# Tuning an antibody Fv against a DUF192 protein

The target was a DUF192 domain-containing protein from Candidatus Beckwithbacteria, possibly a single domain of it. Its site combined loops rich in aromatic residues and methionine with several basic side chains and a short helical stretch.

Target sequence: MKISRADSEAERRLGLSGRESMPKNEGMLFIFDRPGRYAFWMKGMKFPLDFIWIAGDKITEITGKVGIDQMNLRPQQPVDKILEVNSGWAAEHQIKIGDTVKYESVSN

Starting Fv: VH: QVQLVQSGAEVKKPGSSVKVSCKASGGTNNYYFIHWVRQAPGQGLEWIGRIDMSDGDTNYNQKFKGRATITADKSTSTAYMELSSLRSEDTAVYYCARSDIRYMRDFDYWGQGTLVTVSS VL: QIQLTQSPSSLSASVGDRVTITCSASSSVEDVYWYQQKPGKAPKAWIYYTDNLESGVPSRFSGSGSGTDYTLTISSLQPEDFATYYCQQVDPFTSTFGGGTKVEIK

Predicted complex (target, then binder):
């Protein structure tokens, strides 16, 4: 899966807002400095998403089929990363709570 | 570092209008809200409205609909708030403040405030 | 439109006292945000999502609450905590502030 990162304040603020669509094998990873119960909303989004909530390297929660009118979406437990993917992607790829996430950067 | 710099103090007569500016600097894009909040002398904070700096979408406190107009110039990252039909009770410090579009947080950066005095 | 009622409107306390400020919403809200304002200055973000301290806020501050009832607590009041504190609710389209609580040190 190709992942865009949102690990600066400016990148986190933008997210996927304003985009018409996202390729089915892409996602956006929000990275925060500390754990929190971050409240997200779909303002400016033009397509639905799945939210994959991550603490450290473990998936702790999955919120599927989040529509563009969704307001105030937040995890039950603090997280330090959120992966946004196209709606239905988590189910199609059988992503489960407790799965380990590995982060790999392209080095040259 | 993001900074919000507002236009200077103004003295206005009743029935006139005032337009206050708020220039954002130090950011990398226009994907945020600018809010306008006022504070009358010795009083609390009162939310006036906000604008989405990326697309110009606005929302207003119903109390100010018809009198307040919030606009933006994306090329200069500047928001404006115009208040018409001024009355003495509109005397206040007018603040601009920034908030996130994609995740809800408090207003993280505030301008220095613009004193608007309405007097005969 | 949601109204926020803060109580008390002002209080005086001694250094070292435990201070509690309440914020009551006219209907249930998801979260409350808190601001500190010193005279002549713009408000500063202080607590977000009900109980998360902004960067640089001392650990003697805490927030709690749910539904319609929220609190800000200072466990041991310090001279620099002399300020007015505002609660806020935010929804996707609008925002509302409480009336403020002025904290004075005896």
């Amino acid at each position: 899966m190709k992942i865009s990162r949102a690990d600066s304040e400016a990148e986190r603020r933008l997210g996927l807002s304003g985009r018409e669509s996202m390729p089915k094998n892409e996602g956006m990873l929000f990275i925060f400095d500390r754990p929190g119960r971050y409240a997200f909303w779909m303002k400016g989004m033009k397509f639905p998403l799945d939210f994959i909530w991550i603490a450290g390297d473990k998936i702790t929660e999955i919120t599927g089929k989040v529509g563009i009118d969704q307001m105030n979406l937040r995890p039950q437990q603090p997280v330090d990363k959120i992966l946004e993917v196209n709606s239905g992607w988590a189910a199609e790829h059988q992503i489960k709570i407790g799965d380990t996430v590995k982060y790999e950067s392209v080095s040259n | 570092q993001v900074q919000l710099v507002q236009s200077g103090a103004e003295v206005k007569k009743p029935g006139s209008s005032v337009k206050v500016s708020c220039k954002a600097s130090g950011g990398t894009n226009n994907y945020y809200f600018i809010h306008w909040v006022r504070q009358a002398p010795g009083q609390g904070l009162e939310w006036i409205g906000r604008i989405d700096m990326s697309d110009g979408d606005t929302n207003y406190n119903q109390k100010f609909k018809g009198r307040a107009t919030i606009t933006a110039d994306k090329s200069t990252s500047t928001a404006y708030m115009e208040l018409s039909s001024l009355r003495s009770e509109d005397t206040a410090v007018y603040y601009c403040a920034r908030s996130d579009i994609r995740y809800m947080r408090d207003f993280d950066y505030w301008g220095q405030g613009t004193l608007v005095t309405v007097s005969s | 439109q949601i109204q926020l009622t803060q109580s008390p409107s002002s209080l005086s306390a001694s250094v070292g006292d435990r201070v509690t400020i309440t914020c009551s919403a006219s209907s249930s809200v998801e979260d409350v945000y808190w601001y500190q304002q010193k005279p002549g200055k713009a408000p500063k973000a202080w607590i977000y999502y009900t109980d998360n301290l902004e960067s640089g806020v001392p650990s003697r501050f805490s927030g709690s609450g749910s539904g319609t009832d929220y609190t800000l607590t200072i466990s041991s009041l310090q001279p620099e905590d002399f300020a007015t504190y505002y609660c806020q609710q935010v929804d996707p389209f609008t925002s509302t502030f409480g009336g403020g609580t002025k904290v004075e040190i005896k």

All structures and binding outcomes here were computed, not measured. Binder residues are marked HC (heavy chain) or LC (light chain) and numbered sequentially along each chain; unmarked residues belong to the target.

## 1. HC F33I/R102W

HC Phe33 rested against Trp41 and Lys43. HC Arg102 hydrogen-bonded to the Trp41 backbone, touched Met45 and formed a salt bridge with Glu84. Compared with the starting design, this mutant showed a large loss of predicted affinity and was dropped. No reliable pose emerged. Tryptophan cannot replace arginine's charge, although either change could have been responsible.

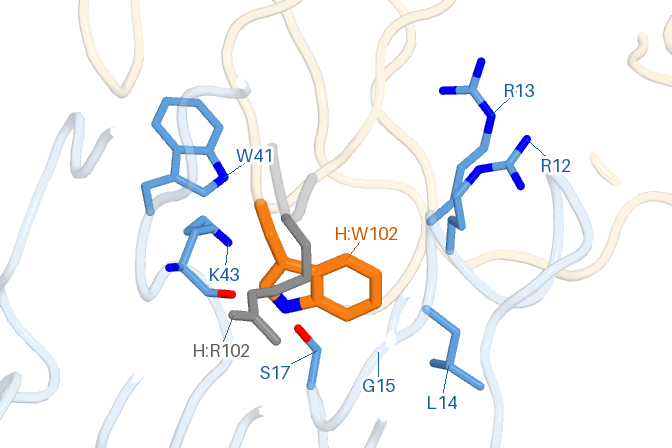
HC R102W overlaid on the earlier pose near Arg13, Trp41 and Lys43, with the old side chain gray, the new one orange and target residues blue. Here and below, any dashes link polar atoms that lie close in one sampled model; some don't hold up in repeat predictions, and the text doesn't count them.

## 2. HC Y31G/M104I

HC Tyr31 touched Leu14, while HC Met104 paired backbones with Ala39 and lay against it and Asn72. The modelled interaction was essentially unaffected, and the current lead stayed. Isoleucine kept methionine's contacts. Glycine lost Leu14, but HC Tyr32 gained a hydrogen bond to Arg13, perhaps compensating.

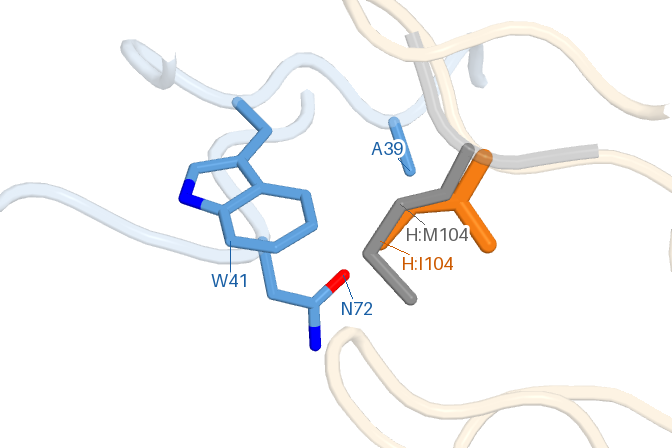
HC M104I beside Ala39, Trp41 and Asn72.

## 3. HC N29H/Y103E/M104I

HC Asn29 had no lasting contact, HC Tyr103 met Arg12, Phe32 and Phe40, and HC Met104 met Ala39 and Asn72. With these changes, the binder was predicted to grip about the same, so none was kept. Glutamate retained only Phe40, a loss possibly offset by histidine reaching Leu14 and isoleucine reaching Trp41.

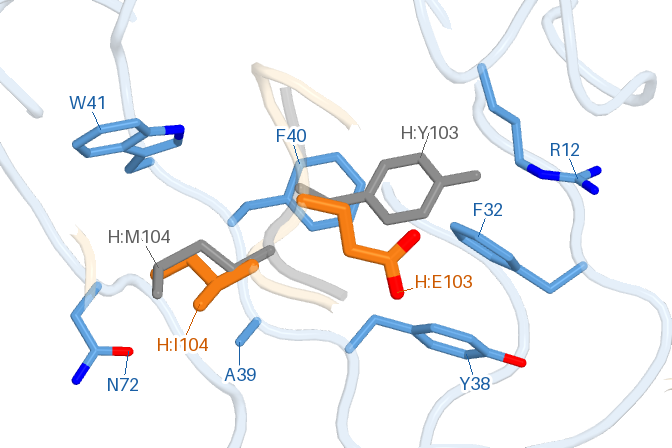
HC Y103E/M104I among Phe32, Phe40 and Trp41.

## 4. HC R102K and LC Y49R

HC Arg102 engaged Trp41, Met45 and Glu84; LC Tyr49 leaned on Tyr38 and hydrogen-bonded to the Ala39 backbone. If made, these changes would probably compromise binding severely, by the model's prediction, and they were discarded. The pose was too uncertain to interpret. Lysine preserves charge but not arginine's flat, hydrogen-bonding head, and losing the tyrosine may also have mattered.

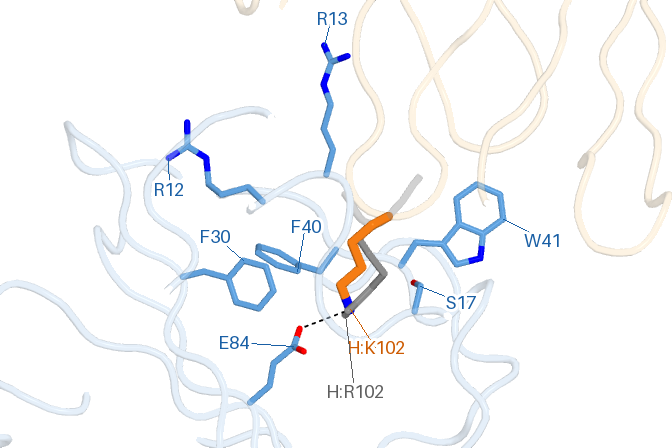
HC R102K near Phe40, Trp41 and Glu84.

## 5. HC N29S/D57E

HC Asn29 lacked a regular partner, and HC Asp57 formed a salt bridge with Lys43. The mutant was predicted to bind about as tightly as the current lead and was set aside. Serine found no partner either, while glutamate kept the bridge, suggesting that charge mattered more than length there.

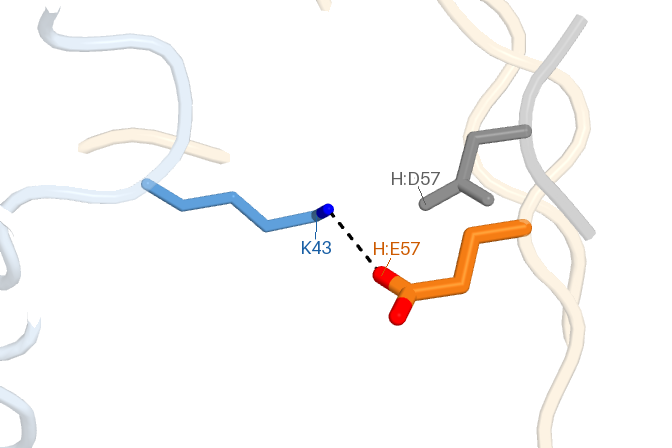
HC D57E beside Lys43.

## 6. LC N52H/F93L

LC Asn52 made no consistent contact, and LC Phe93 touched Met71. Once these changes were introduced, predicted binding tightened, and the mutant became the current lead. Histidine lay against Arg34 and hydrogen-bonded to Tyr38, while leucine kept Met71. The wider footprint plausibly helped, though neither change was tested alone.

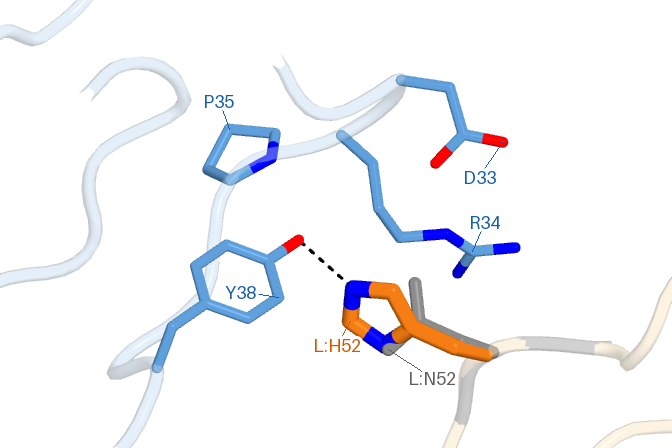
LC N52H near Arg34, Pro35 and Tyr38, with the old binder overlaid on the new pose.

## 7. HC D100G/Y103L

HC Asp100 formed a salt bridge with Arg13, and HC Tyr103 contacted Arg12, Phe32, Tyr38 and Phe40. Against the current lead, the mutant showed a gain in predicted affinity and was carried forward. Leucine kept the aromatic neighbours, although the bridge and the LC His52 bond to Tyr38 disappeared. A compact hydrophobe may have suited this patch, or glycine may have eased the loop's shape.

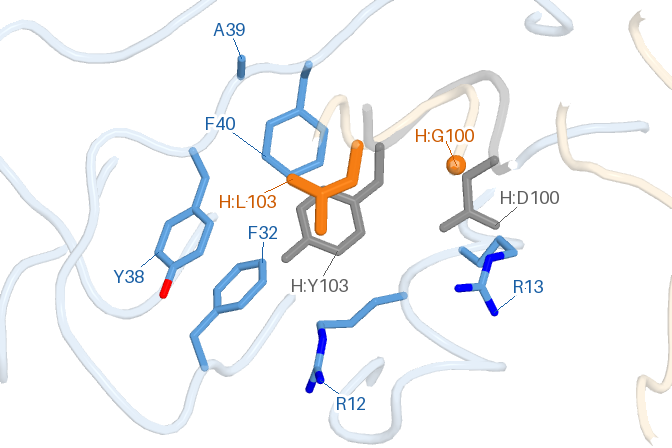
HC D100G/Y103L with Arg13, Phe32, Tyr38 and Phe40.

## 8. HC F33Y/R102N

HC Phe33 touched Trp41 and Lys43; HC Arg102 engaged Trp41, Met42, Met45 and Glu84. The modelled interaction suffered greatly, and the mutant was dropped. Asparagine still bonded to Trp41 but lost Glu84 and the methionines, tyrosine only grazed its neighbours, and HC Met104 lost its backbone bond to Ala39. Arginine's reach and charge may have held the loop in place.

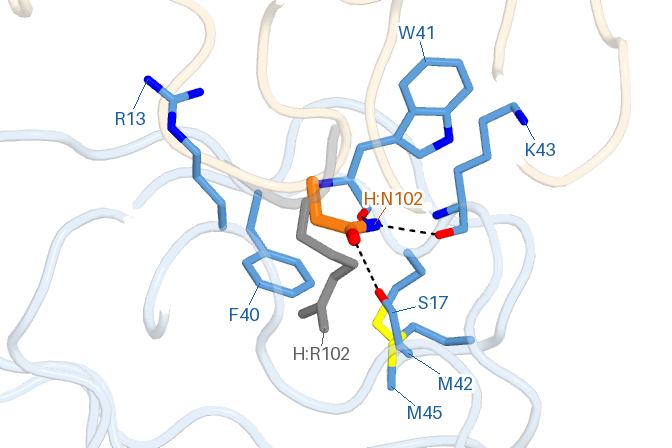
HC R102N among Ser17, Trp41, Lys43 and Met45.

## 9. HC R98Q/M104I

HC Arg98 sat near the like-charged Arg13, and HC Met104 contacted Ala39, Trp41 and Asn72. With this pair, the binder was predicted to grip better and became the current lead. Glutamine removed the charge conflict, and isoleucine added Phe40. Since earlier mutants containing HC M104I had brought no gain, reduced repulsion seemed the likelier explanation, though unproven.

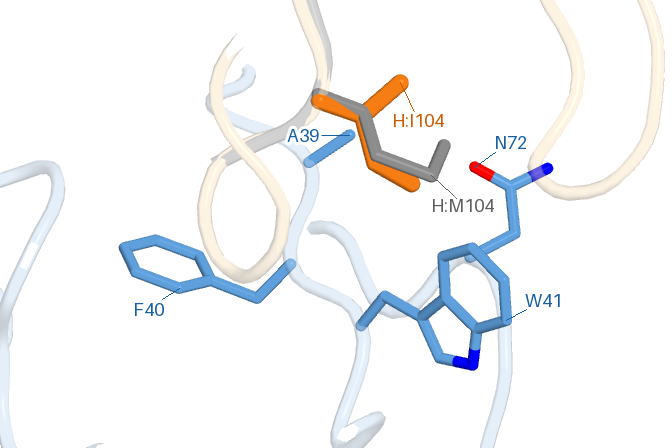
HC M104I with Ala39, Phe40, Trp41 and Asn72.

## 10. HC N29H/I101V

HC Asn29 brushed Leu14, and HC Ile101 lay against Lys43. These changes were expected to leave binding largely untouched and were not kept. Histidine settled onto Leu14 without evident benefit, and valine still reached Lys43, suggesting that a slightly smaller hydrophobe sufficed.

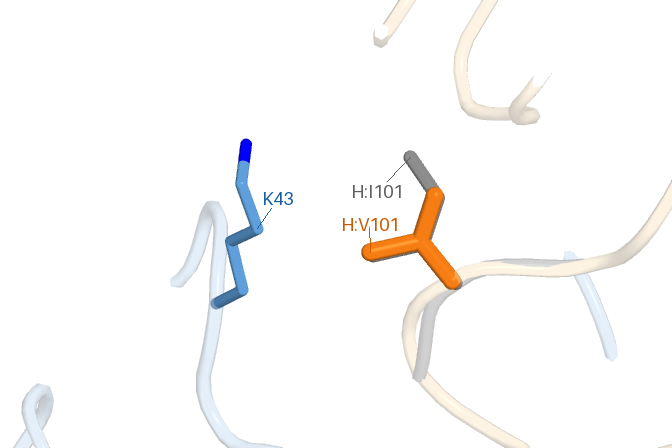
HC I101V beside Lys43.

## 11. HC N29D/Q98H and LC E30A

HC Asn29 and HC Gln98 grazed Leu14 and Arg13, respectively; LC Glu30 paired with Arg37 and touched Arg74. This mutant was computed to bind about as tightly as the current lead, which stayed. Closer contacts with Leu14 and Arg13 may have balanced the lost Arg37 salt bridge.

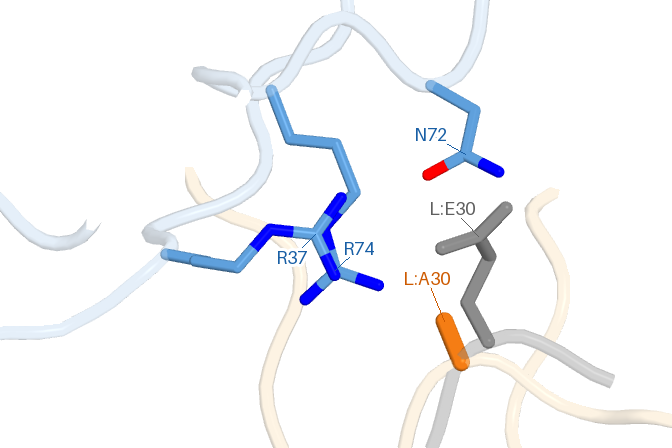
LC E30A near Arg37, Asn72 and Arg74.

## 12. HC D52L/L103I

HC Asp52 formed a salt bridge with Lys43, and HC Leu103 nestled among Phe32, Tyr38 and Phe40. Once both changed, the binder became weaker in the prediction and was rejected. HC Leu52 merely touched Lys43, and HC Asp55 lost its own bridge to that lysine. Isoleucine traded Tyr38 for Arg12 and Phe30. Poorer charge pairing probably contributed.

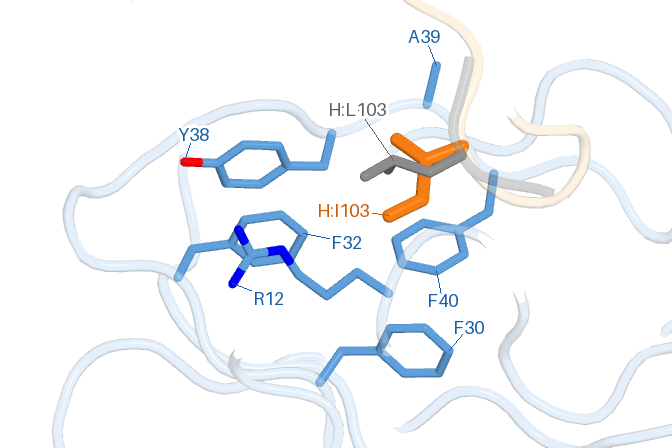
HC L103I among Phe30, Phe32, Tyr38 and Phe40.

## 13. HC N29H/R105M and LC V90Y

HC Asn29 skimmed Leu14, HC Arg105 formed a salt bridge with Glu9, and LC Val90 had no stable target contact. Relative to the current lead, the mutant gained predicted affinity, and all its changes were kept. Histidine rested on Leu14, while methionine and tyrosine made no lasting target contact. Elsewhere, LC Glu30 paired with Arg74 and LC Leu93 reached Trp41, but other contacts vanished. The contacts did not clearly explain the gain.

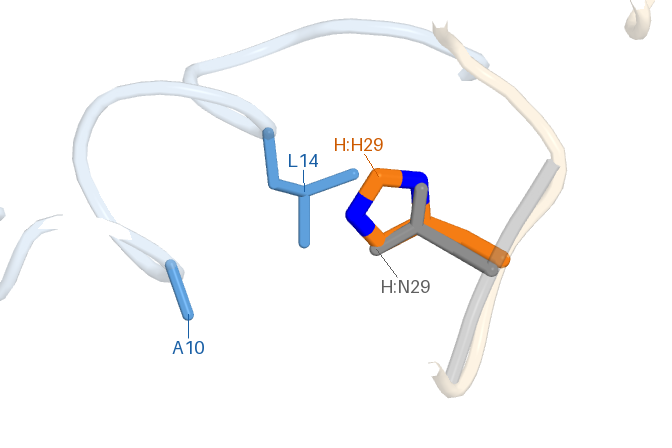
HC N29H near Ala10 and Leu14.

## 14. HC D57Q/S99E

HC Asp57 paired with Lys43, and HC Ser99 made a backbone hydrogen bond to Arg13. The computed interaction suffered heavily, so the current lead stayed. Glutamine offered only a hydrogen bond in place of the salt bridge, glutamate scarcely reached Arg13, and LC Leu93 left Trp41 and Met71. Removing one charge and burdening the loop with another may both have hurt.

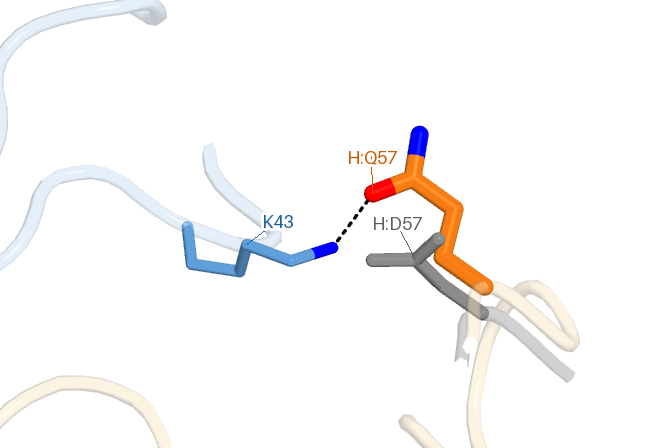
HC D57Q beside Lys43.

## 15. HC Y31Q and LC P92F

HC Tyr31 covered Leu14, Ser17 and Gly18, and LC Pro92 touched Trp41. With these changes, the binder was predicted to grip worse, and both were dropped. Phenylalanine added Ala39 and Phe40, but glutamine lost Gly18, HC Ile104 lost Trp41 and LC Glu30 lost its Arg74 bridge. The added ring may have crowded useful neighbours.

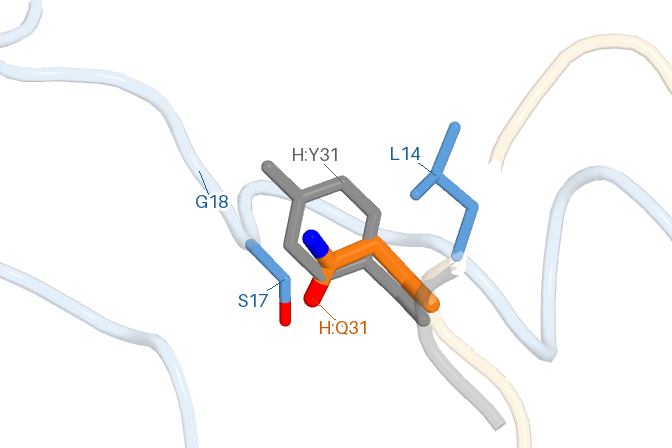
HC Y31Q with Leu14, Ser17 and Gly18.

## 16. HC D52T and LC L53K

HC Asp52 paired with Lys43, and LC Leu53 brushed Arg34. These changes were expected to compromise binding and were not adopted. Threonine touched Lys43 without a salt bridge, and the new lysine hardly met Arg34. As in mutant 12, losing the acid was a likely cause.

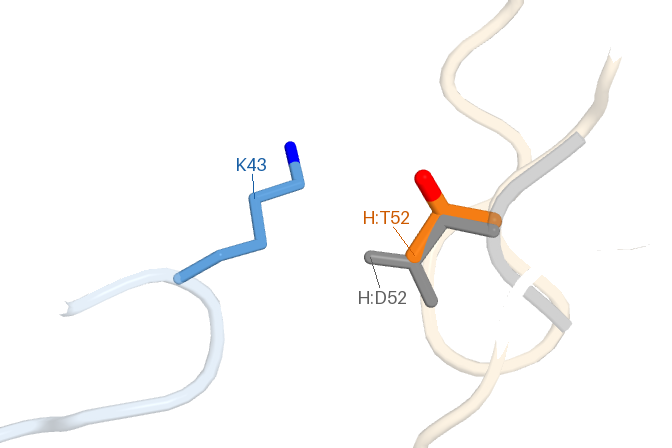
HC D52T beside Lys43.

## 17. HC D108H and LC Y49I

HC Asp108 bridged to Arg13 while lying near the like-charged Glu9; LC Tyr49 engaged Tyr38 and the Ala39 backbone. The mutant was predicted to bind less tightly than the current lead and was discarded. Histidine touched Glu9 and isoleucine kept Tyr38, but the salt bridge and hydrogen bond were gone, probably outweighing any relief from repulsion.

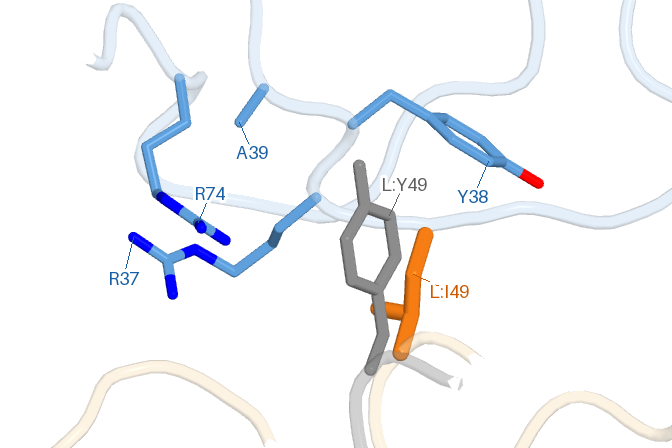
LC Y49I near Tyr38 and Ala39.

## 18. HC R50L/D57W/I101A

HC Arg50 grazed Trp41, while HC Asp57 and HC Ile101 both met Lys43. Once these changes were introduced, the binder became far weaker in the model and was rejected. Leucine made no lasting contact, alanine lost Lys43, and tryptophan lay against Trp41 and Lys43. Bulk apparently could not replace the charge and packing around that lysine.

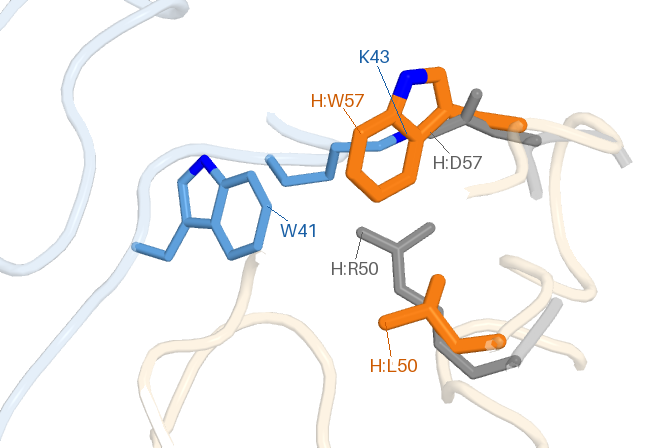
HC R50L/D57W near Trp41 and Lys43.

## The final design

Mutant 13 was the best overall, with predicted binding far better than at the start. It carried HC N29H/R98Q/D100G/Y103L/M104I/R105M and LC N52H/V90Y/F93L.

Final Fv: VH: QVQLVQSGAEVKKPGSSVKVSCKASGGTHNYYFIHWVRQAPGQGLEWIGRIDMSDGDTNYNQKFKGRATITADKSTSTAYMELSSLRSEDTAVYYCAQSGIRLIMDFDYWGQGTLVTVSS VL: QIQLTQSPSSLSASVGDRVTITCSASSSVEDVYWYQQKPGKAPKAWIYYTDHLESGVPSRFSGSGSGTDYTLTISSLQPEDFATYYCQQYDPLTSTFGGGTKVEIK

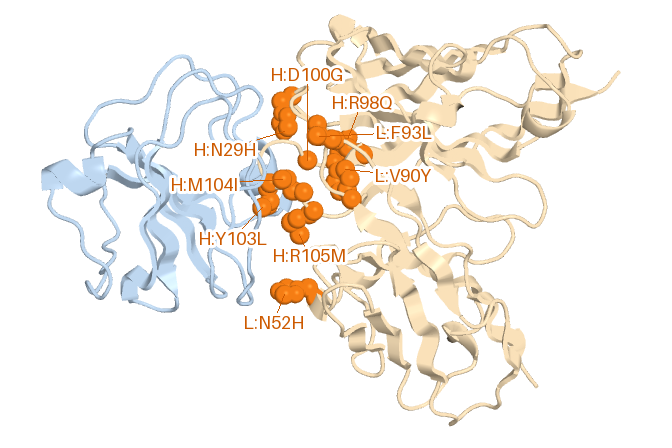
The final complex, with the target pale blue, the binder pale orange and side chains that differ from the start as orange spheres.

## What this target wants

The predictions favored an HC CDR3 loop paired with the Ala39 and Trp41 backbone, with HC Arg102 reaching Glu84, leucine at HC 103 against the aromatic patch, and isoleucine or methionine at HC 104. Around Lys43, they favored acids at HC 52, 55 and 57, supported by HC Phe33 and a branched hydrophobe at HC 101. Near Arg13, they preferred a neutral HC 98 and an acidic HC 108. HC Tyr31, LC Tyr49 and LC His52 completed the rim.

Because changes always came in groups, individual effects remained inferences. Still, the predictions argued against replacing HC Arg102, neutralizing the acids around Lys43, or adding bulky rings beside Trp41.